The target is ecotin, from Pseudomonadota.

Target sequence: MPQRPLPLIALACSLPLAACAATPEALKPFPAAAEGYQRHVIDLPAQSNEADYKVELIAGKTMEVDCNSRRLGGQWQEKTVQGWGYGYYELGQVGPAVSTLMACPENSRTQAFVPVGGEPMLVRYNSRLPLVIYAPADLEVRYRIWSAGKDSSPAPQR

Starting binder sequence: MLRKIVKEFFEEQLKNDPDIELYEDEDGDFYLYDEDGIAALRFEMPDEPLEDWSEEEKEKAIKNMLESAKEFIEEFKEIIKEVRKERENQ

Structure prediction before any mutation:
């Protein structure tokens, strides 16, 4: 009797994914970082069905905080290299840093990552291109992957 | 000036909220206070926008910044409303 193949879904989750690092040639069109800025490059691993993913860009600084909420100032901007086809992202230092002011318990201070505020900056997941980001040199740049659920639901009329 | 634009924005956002006060300190930072002393919201203003931005880029960035600030102000109002509701139930 022929054996049925095992479901491949679980095995796909265990496979290692290799990210292709951008070559020096691939980065050549992108400008040098401005004074006080640094360039960050994210090489995303190839995925089946990349349209189901987004990349959240995160900038911030690890600092001492208390029980008050804090957000750094900043505004993400999508830019293009002069010429065709190359996009990049820049964090402009525009807008206020925001914090609450309330009394905190003694010994409430701790080290924490304080992000730039505002709506999440979500960009397309595209492993074929380097994801190039410019941010002030004193900030950390991080990212995380958002993924869509597998099912959709109807939206009731009202 | 960025500070003037932001100040006018706060005044417009608060025109129907007489129990929230706007204060600008000597360093040019803005504060929103509720009249009951429940909390404050502090906006630390940046020194200057990036000089290498075009005027169109600066205008867009300021508009996007003000929309984000509006979201913080709306959350601040909800916090005050919730605390006042709890105090009335005690």
């Amino acid at each position: 009797m022929p054996q049925r193949p095992l479901p491949l879904i679980a095995l796909a989750c265990s496979l290692p994914l290799a990210a292709c690092a951008a070559t020096p040639e691939a980065l050549k069109p992108f400008p040098a970082a401005a004074e006080g800025y640094q360039r960050h490059v994210i090489d995303l691993p190839a995925q089946s069905n990349e349209a189901d993913y987004k990349v959240e860009l995160i900038a911030g600084k690890t600092m001492e905080v208390d029980c008050n909420s804090r957000r750094l100032g900043g505004q993400w901007q999508e830019k293009t290299v002069q010429g065709w086809g190359y996009g990049y992202y820049e964090l402009g230092q525009v807008g206020p840093a925001v914090s609450t002011l309330m009394a905190c318990p003694e010994n409430s201070r701790t080290q924490a990552f304080v992000p730039v505020g505002g709506e999440p900056m979500l960009v397309r997941y595209n492993s074929r291109l380097p994801l190039v980001i410019y941010a002030p040199a004193d900030l950390e740049v991080r990212y995380r992957i958002w993924s869509a659920g597998k099912d959709s639901s109807p939206a009731p009329q009202r | 000036m960025l500070r003037k634009i932001v100040k006018e924005f706060f005044e417009e956002q608060l025109k129907n909220d007489p129990d929230i006060e706007l204060y600008e300190d000597e360093d040019g930072d803005f504060y929103l206070y509720d009249e009951d002393g429940i909390a404050a919201l502090r906006f630390e203003m940046p020194d200057e926008p990036l000089e290498d931005w075009s005027e169109e880029e600066k205008e867009k960035a300021i508009k996007n910044m003000l929309e984000s600030a509006k979201e913080f102000i709306e959350e601040f109002k909800e916090i005050i409303k919730e605390v006042r509701k709890e105090r009335e139930n005690q």

All structures and binding effects described here, however plausible, are computed predictions rather than measurements.

Under the mutations proline 46 to serine, serine 68 to glutamine and isoleucine 79 to leucine, predicted affinity for the target goes up. In a binder loop, Pro46 rests against the target's Gly95, whereas Ser46 hydrogen-bonds to the backbone of target Gln93. On the binder's second helix, Ser68 only grazes target Gly118, while the longer Gln68 packs against both it and Pro96. Position 79 makes no steady contact with either side chain. The pose shifts, trading some packing for contact between binder Glu48 and target Val94 and a salt bridge between binder Glu75 and target Arg71. No single mutation can be credited, and all three enter the reference, the design on which subsequent variants are built.

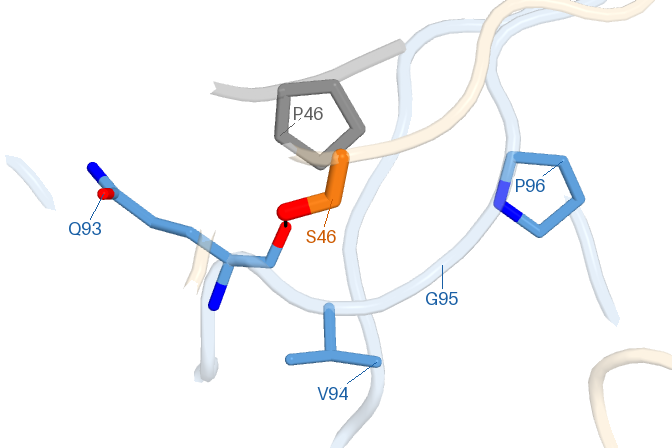
Proline 46 to serine beside target Gln93 through Pro96, with the old side chain gray, the new one orange and target residues blue. Each close-up shows one of several predicted models, with close polar atoms joined by dashes; the text goes by what most predictions agree on, which may be fewer bonds.

For the variant with alanine 40 to lysine and glutamate 44 to lysine, predicted affinity declines steeply. Both positions lie on the binder's third strand, where Ala40 and Glu44 pair backbone to backbone with target Leu101 and Ala97, respectively, and pack against them. The variant has no reliable pose. Long, positive side chains may disturb this pairing, and the reference stays.

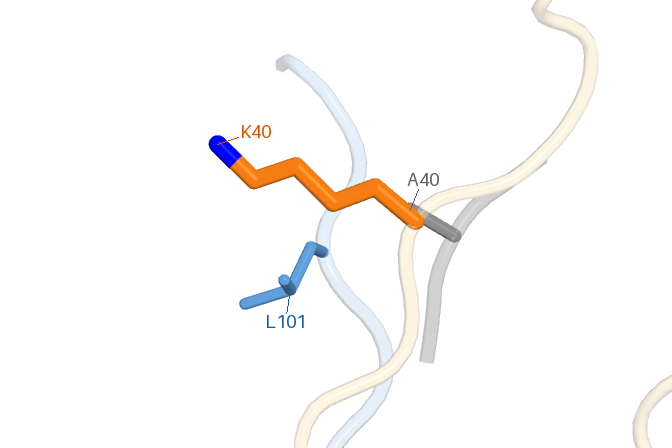
Alanine 40 to lysine near target Leu101, overlaid on the reference pose.

The modelled interaction between the target and the arginine 42 to methionine variant suffers. Arg42, midway along that strand, bonds to the backbone of target Ser99 and lies against Leu101. In a shifted pose, Met42 keeps the backbone bond and adds one to Ala97, but loses the Leu101 packing. Backbone pairing apparently cannot replace what the arginine side chain supplies, so Arg42 is retained.

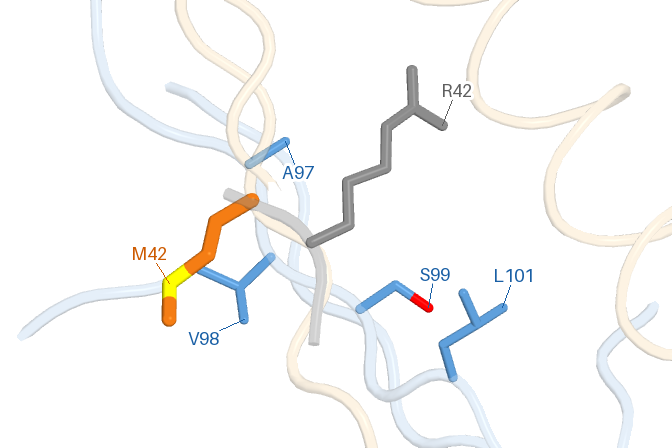
Arginine 42 to methionine with target Ala97, Val98, Ser99 and Leu101.

Under alanine 61 to leucine and asparagine 64 to aspartate, both on the second helix, computed affinity goes down sharply. Leu61 packs against target Val94, which alanine only brushes. However, Asn64 hydrogen-bonds to and packs against target Gln75, and Asp64 scarcely reaches it. Binder Ser46 also loses its bond to the target. Aspartate cannot donate a side-chain hydrogen bond as asparagine can, which may contribute. Neither mutation is kept.

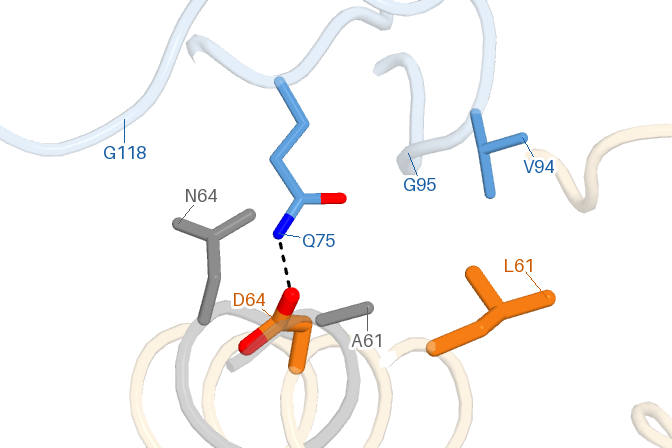
Asparagine 64 to aspartate and alanine 61 to leucine with target Gln75, Val94, Gly95 and Gly118.

For the variant with leucine 41 to glutamate and glutamate 48 to methionine, expected affinity declines greatly. Leu41, on the pairing strand, packs against target Thr100, while Glu41 only skims Val98 through Leu101. Loop position 48 moves from target Val94 to Gly95 and Pro96. As the pose shifts, binder Ser46 loses its hydrogen bond, and Trp53 and Asn64 lose packing. A charge probably suits this largely nonpolar stretch poorly, and the pair is dropped.

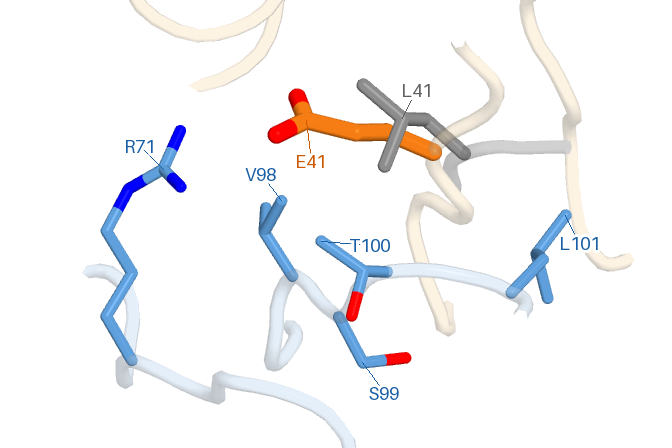
Leucine 41 to glutamate with target Arg71 and Val98 through Leu101.

The predicted interaction between the target and the variant with glutamate 48 to arginine and lysine 60 to methionine suffers. Arg48 lies against target Gln93, where Glu48 meets Val94. On the helix, Lys60 has little contact with target Gln75, whereas Met60 bonds to it through its backbone. Binder Leu50 and Trp53 gain packing, and Glu57 forms a salt bridge with target Lys79. These contacts do not explain the decline, and the reference is unchanged.

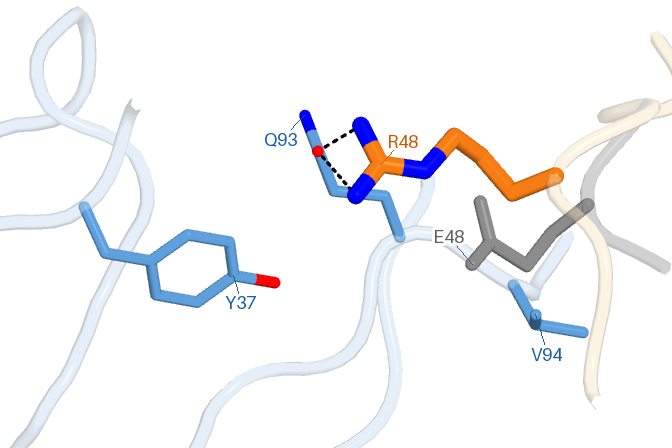
Glutamate 48 to arginine with target Tyr37, Gln93 and Val94.

Under leucine 41 to arginine and arginine 42 to aspartate, predicted affinity drops a long way. The original strand residues pack against target Thr100 and Leu101 and pair with Ser99, but the variant cannot be placed with confidence. Charging position 41 while shortening and reversing the charge at 42 plausibly undermines that packing. Both are discarded.

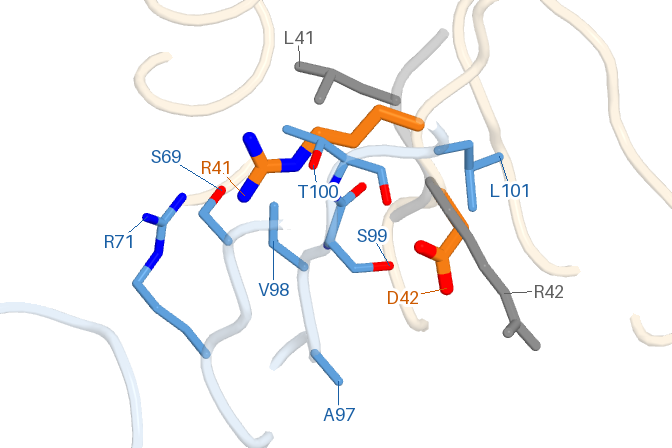
Arginine 42 to aspartate and leucine 41 to arginine, overlaid on the reference pose near target Ser69, Arg71 and Ala97 through Leu101.

For the glutamate 75 to asparagine variant, modelled affinity declines severely. The binder's helical Glu75 forms the salt bridge with target Arg71, and with the shorter, neutral asparagine no dependable pose emerges. Because this mutation stands alone, it suggests that the charge pair helps anchor the helix. Glu75 stays.

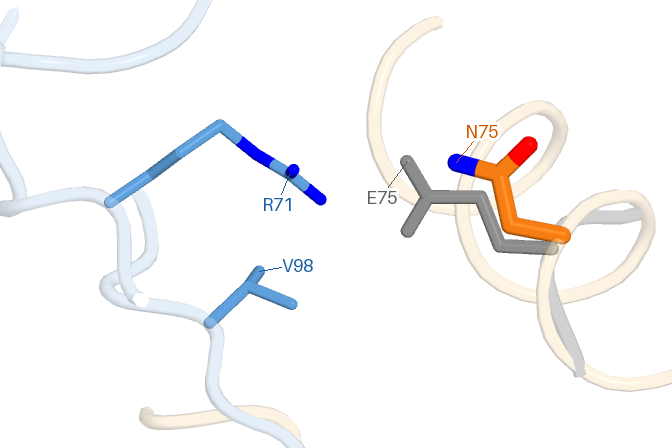
Glutamate 75 to asparagine, overlaid on the reference pose near target Arg71 and Val98.

The computed interaction between the target and the variant with alanine 40 to leucine and asparagine 64 to leucine suffers heavily, and its pose is uncertain. Leucine adds bulk where Ala40 sits close to target Leu101, and it cannot reproduce the side-chain hydrogen bonding of Asn64 with target Gln75. Either could matter, as each position also changes in an earlier, much weaker prediction. Neither carries forward.

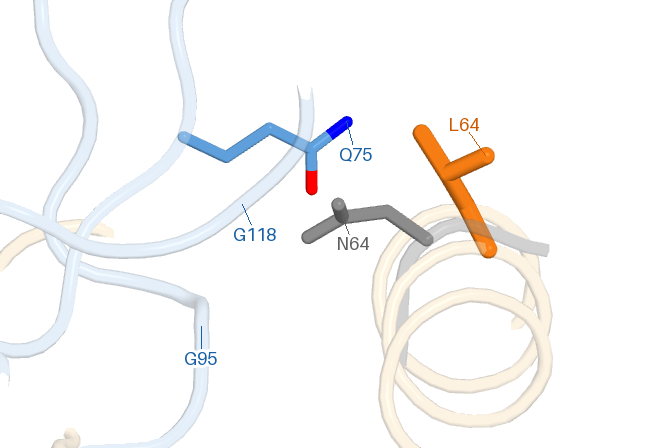
Asparagine 64 to leucine, overlaid on the reference pose near target Gln75, Gly95 and Gly118.

Under arginine 42 to proline and glutamate 44 to tyrosine, expected affinity goes down sharply, with no trustworthy pose. The original residues pair with the backbones of target Ser99 and Ala97. Proline lacks an amide hydrogen and tends to distort strands, a likely problem here, though the bulky tyrosine may share responsibility. The reference stands.

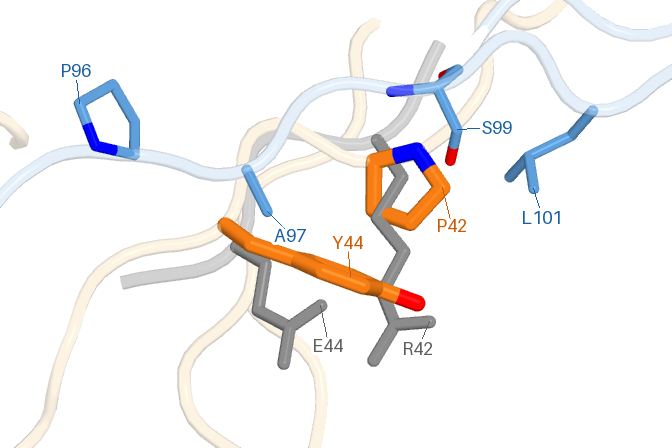
Glutamate 44 to tyrosine and arginine 42 to proline, overlaid on the reference pose near target Pro96, Ala97, Ser99 and Leu101.

For the variant with arginine 42 to phenylalanine and alanine 61 to leucine, predicted affinity declines greatly. A rigid ring replaces the flexible arginine beside target Leu101, and leucine again enlarges a position that lightly touches target Gln75 and Val94. Without a credible pose the cause is unclear, although every replacement of Arg42 accompanies a loss. The pair is set aside.

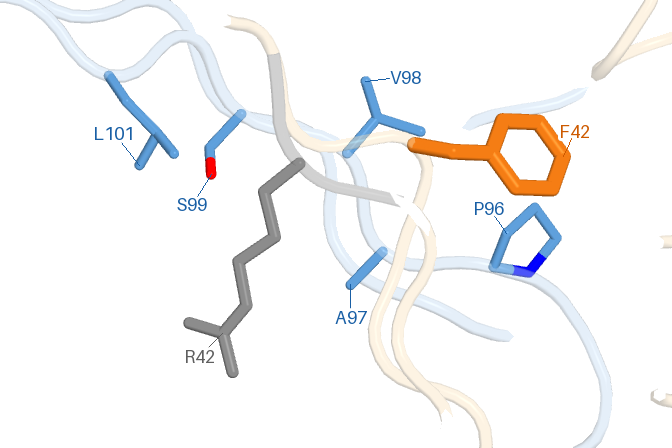
Arginine 42 to phenylalanine, overlaid on the reference pose near target Pro96 through Ser99 and Leu101.

The modelled interaction between the target and the variant with glutamate 44 to leucine and lysine 60 to methionine suffers badly, leaving the placement unresolved. Glu44 pairs with target Ala97, while Lys60 is marginal beside target Gln75. Met60 allows a pose in an earlier variant, so suspicion falls on Leu44, though it is not tested alone. Neither is adopted.

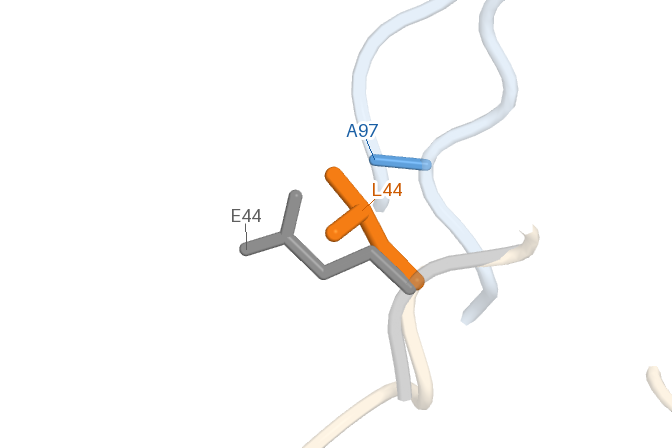
Glutamate 44 to leucine, overlaid on the reference pose near target Ala97.

Under alanine 39 to valine and glutamate 67 to histidine, predicted affinity goes up. Loop position 39 has no consistent target contact before or after. On the helix, Glu67 sits near the like-charged target Glu119, whereas His67 hydrogen-bonds to it and packs against it. Replacing repulsion with a bond is the likeliest explanation, although valine's share is not separated. Both mutations join the reference.

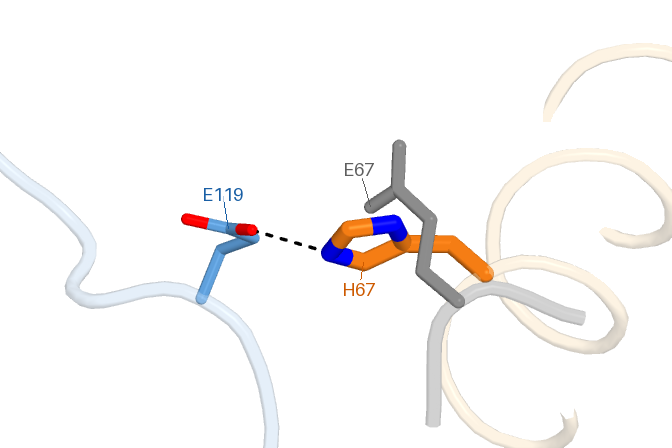
Glutamate 67 to histidine with target Glu119.

For the leucine 41 to methionine variant, computed affinity improves. In the current reference Leu41 contacts target Val98 and Thr100, and Met41 keeps only Thr100. Nearby, binder Val39 gains packing against target Met102, while Ala40 loses its packing against Leu101. The contacts show no obvious net gain, but a flexible, still nonpolar side chain may let the strand settle better. Met41 enters the reference.

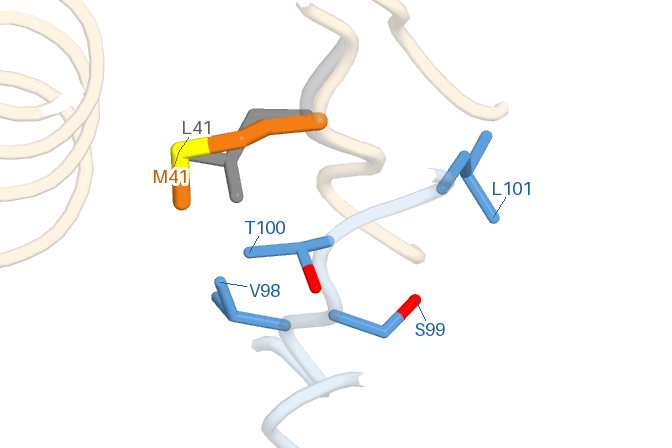
Leucine 41 to methionine with target Val98 through Leu101.

The predicted interaction between the target and the isoleucine 38 to tyrosine variant is essentially unaffected. Ile38, in the loop before the pairing strand, hardly meets target Met102, while the larger Tyr38 packs against it. Extra contact at this edge seems to add little, and Ile38 remains.

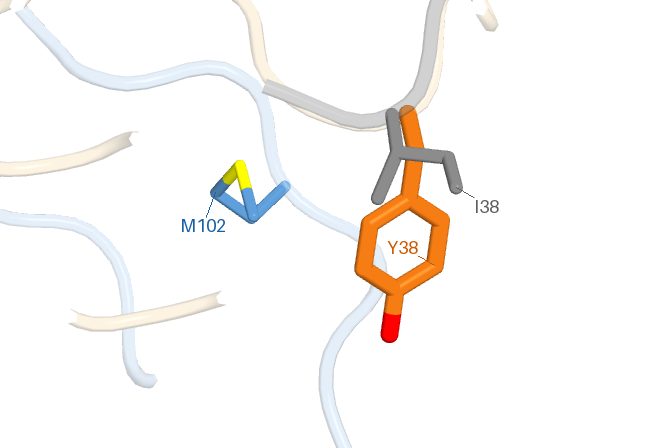
Isoleucine 38 to tyrosine with target Met102.

The best design overall carries Val39, Met41, Ser46, His67, Gln68 and Leu79. It has a confidently modelled interface and is predicted to bind far better than the starting design.

Final binder sequence: MLRKIVKEFFEEQLKNDPDIELYEDEDGDFYLYDEDGIVAMRFEMSDEPLEDWSEEEKEKAIKNMLHQAKEFIEEFKELIKEVRKERENQ

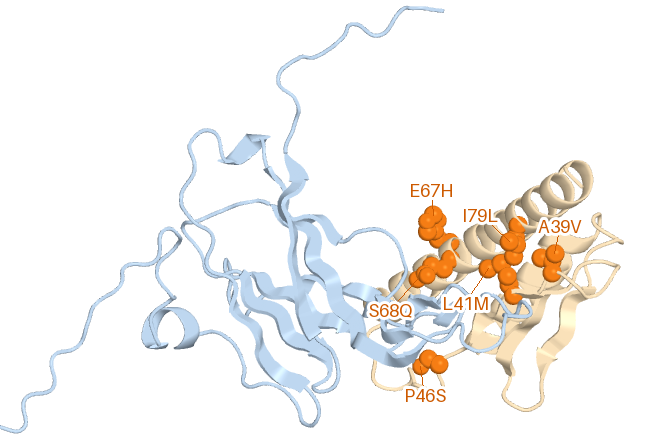
The whole final complex, with the target pale blue, the binder pale orange and side chains that differ from the start as orange spheres.

The predictions favor a binder strand that pairs with the target's Ala97, Ser99 and Leu101. Along it they prefer a small alanine at 40, a flexible nonpolar methionine at 41 against target Thr100, arginine at 42 and glutamate at 44, although 40 and 44 are only changed alongside other positions. In the following loop, binder Ser46 offers a hydrogen bond to the backbone of target Gln93.

On the binder's second helix, they favor an acidic residue at 75 facing target Arg71, a neutral amide at 64 beside target Gln75, glutamine at 68 against target Pro96 and Gly118, and a hydrogen-bonding histidine at 67 in place of an acid near target Glu119. They argue against losing the salt bridge or replacing Arg42, and, less directly, against charge at 41 or bulk at 40 and 61. Added contacts alone do not guarantee a better prediction.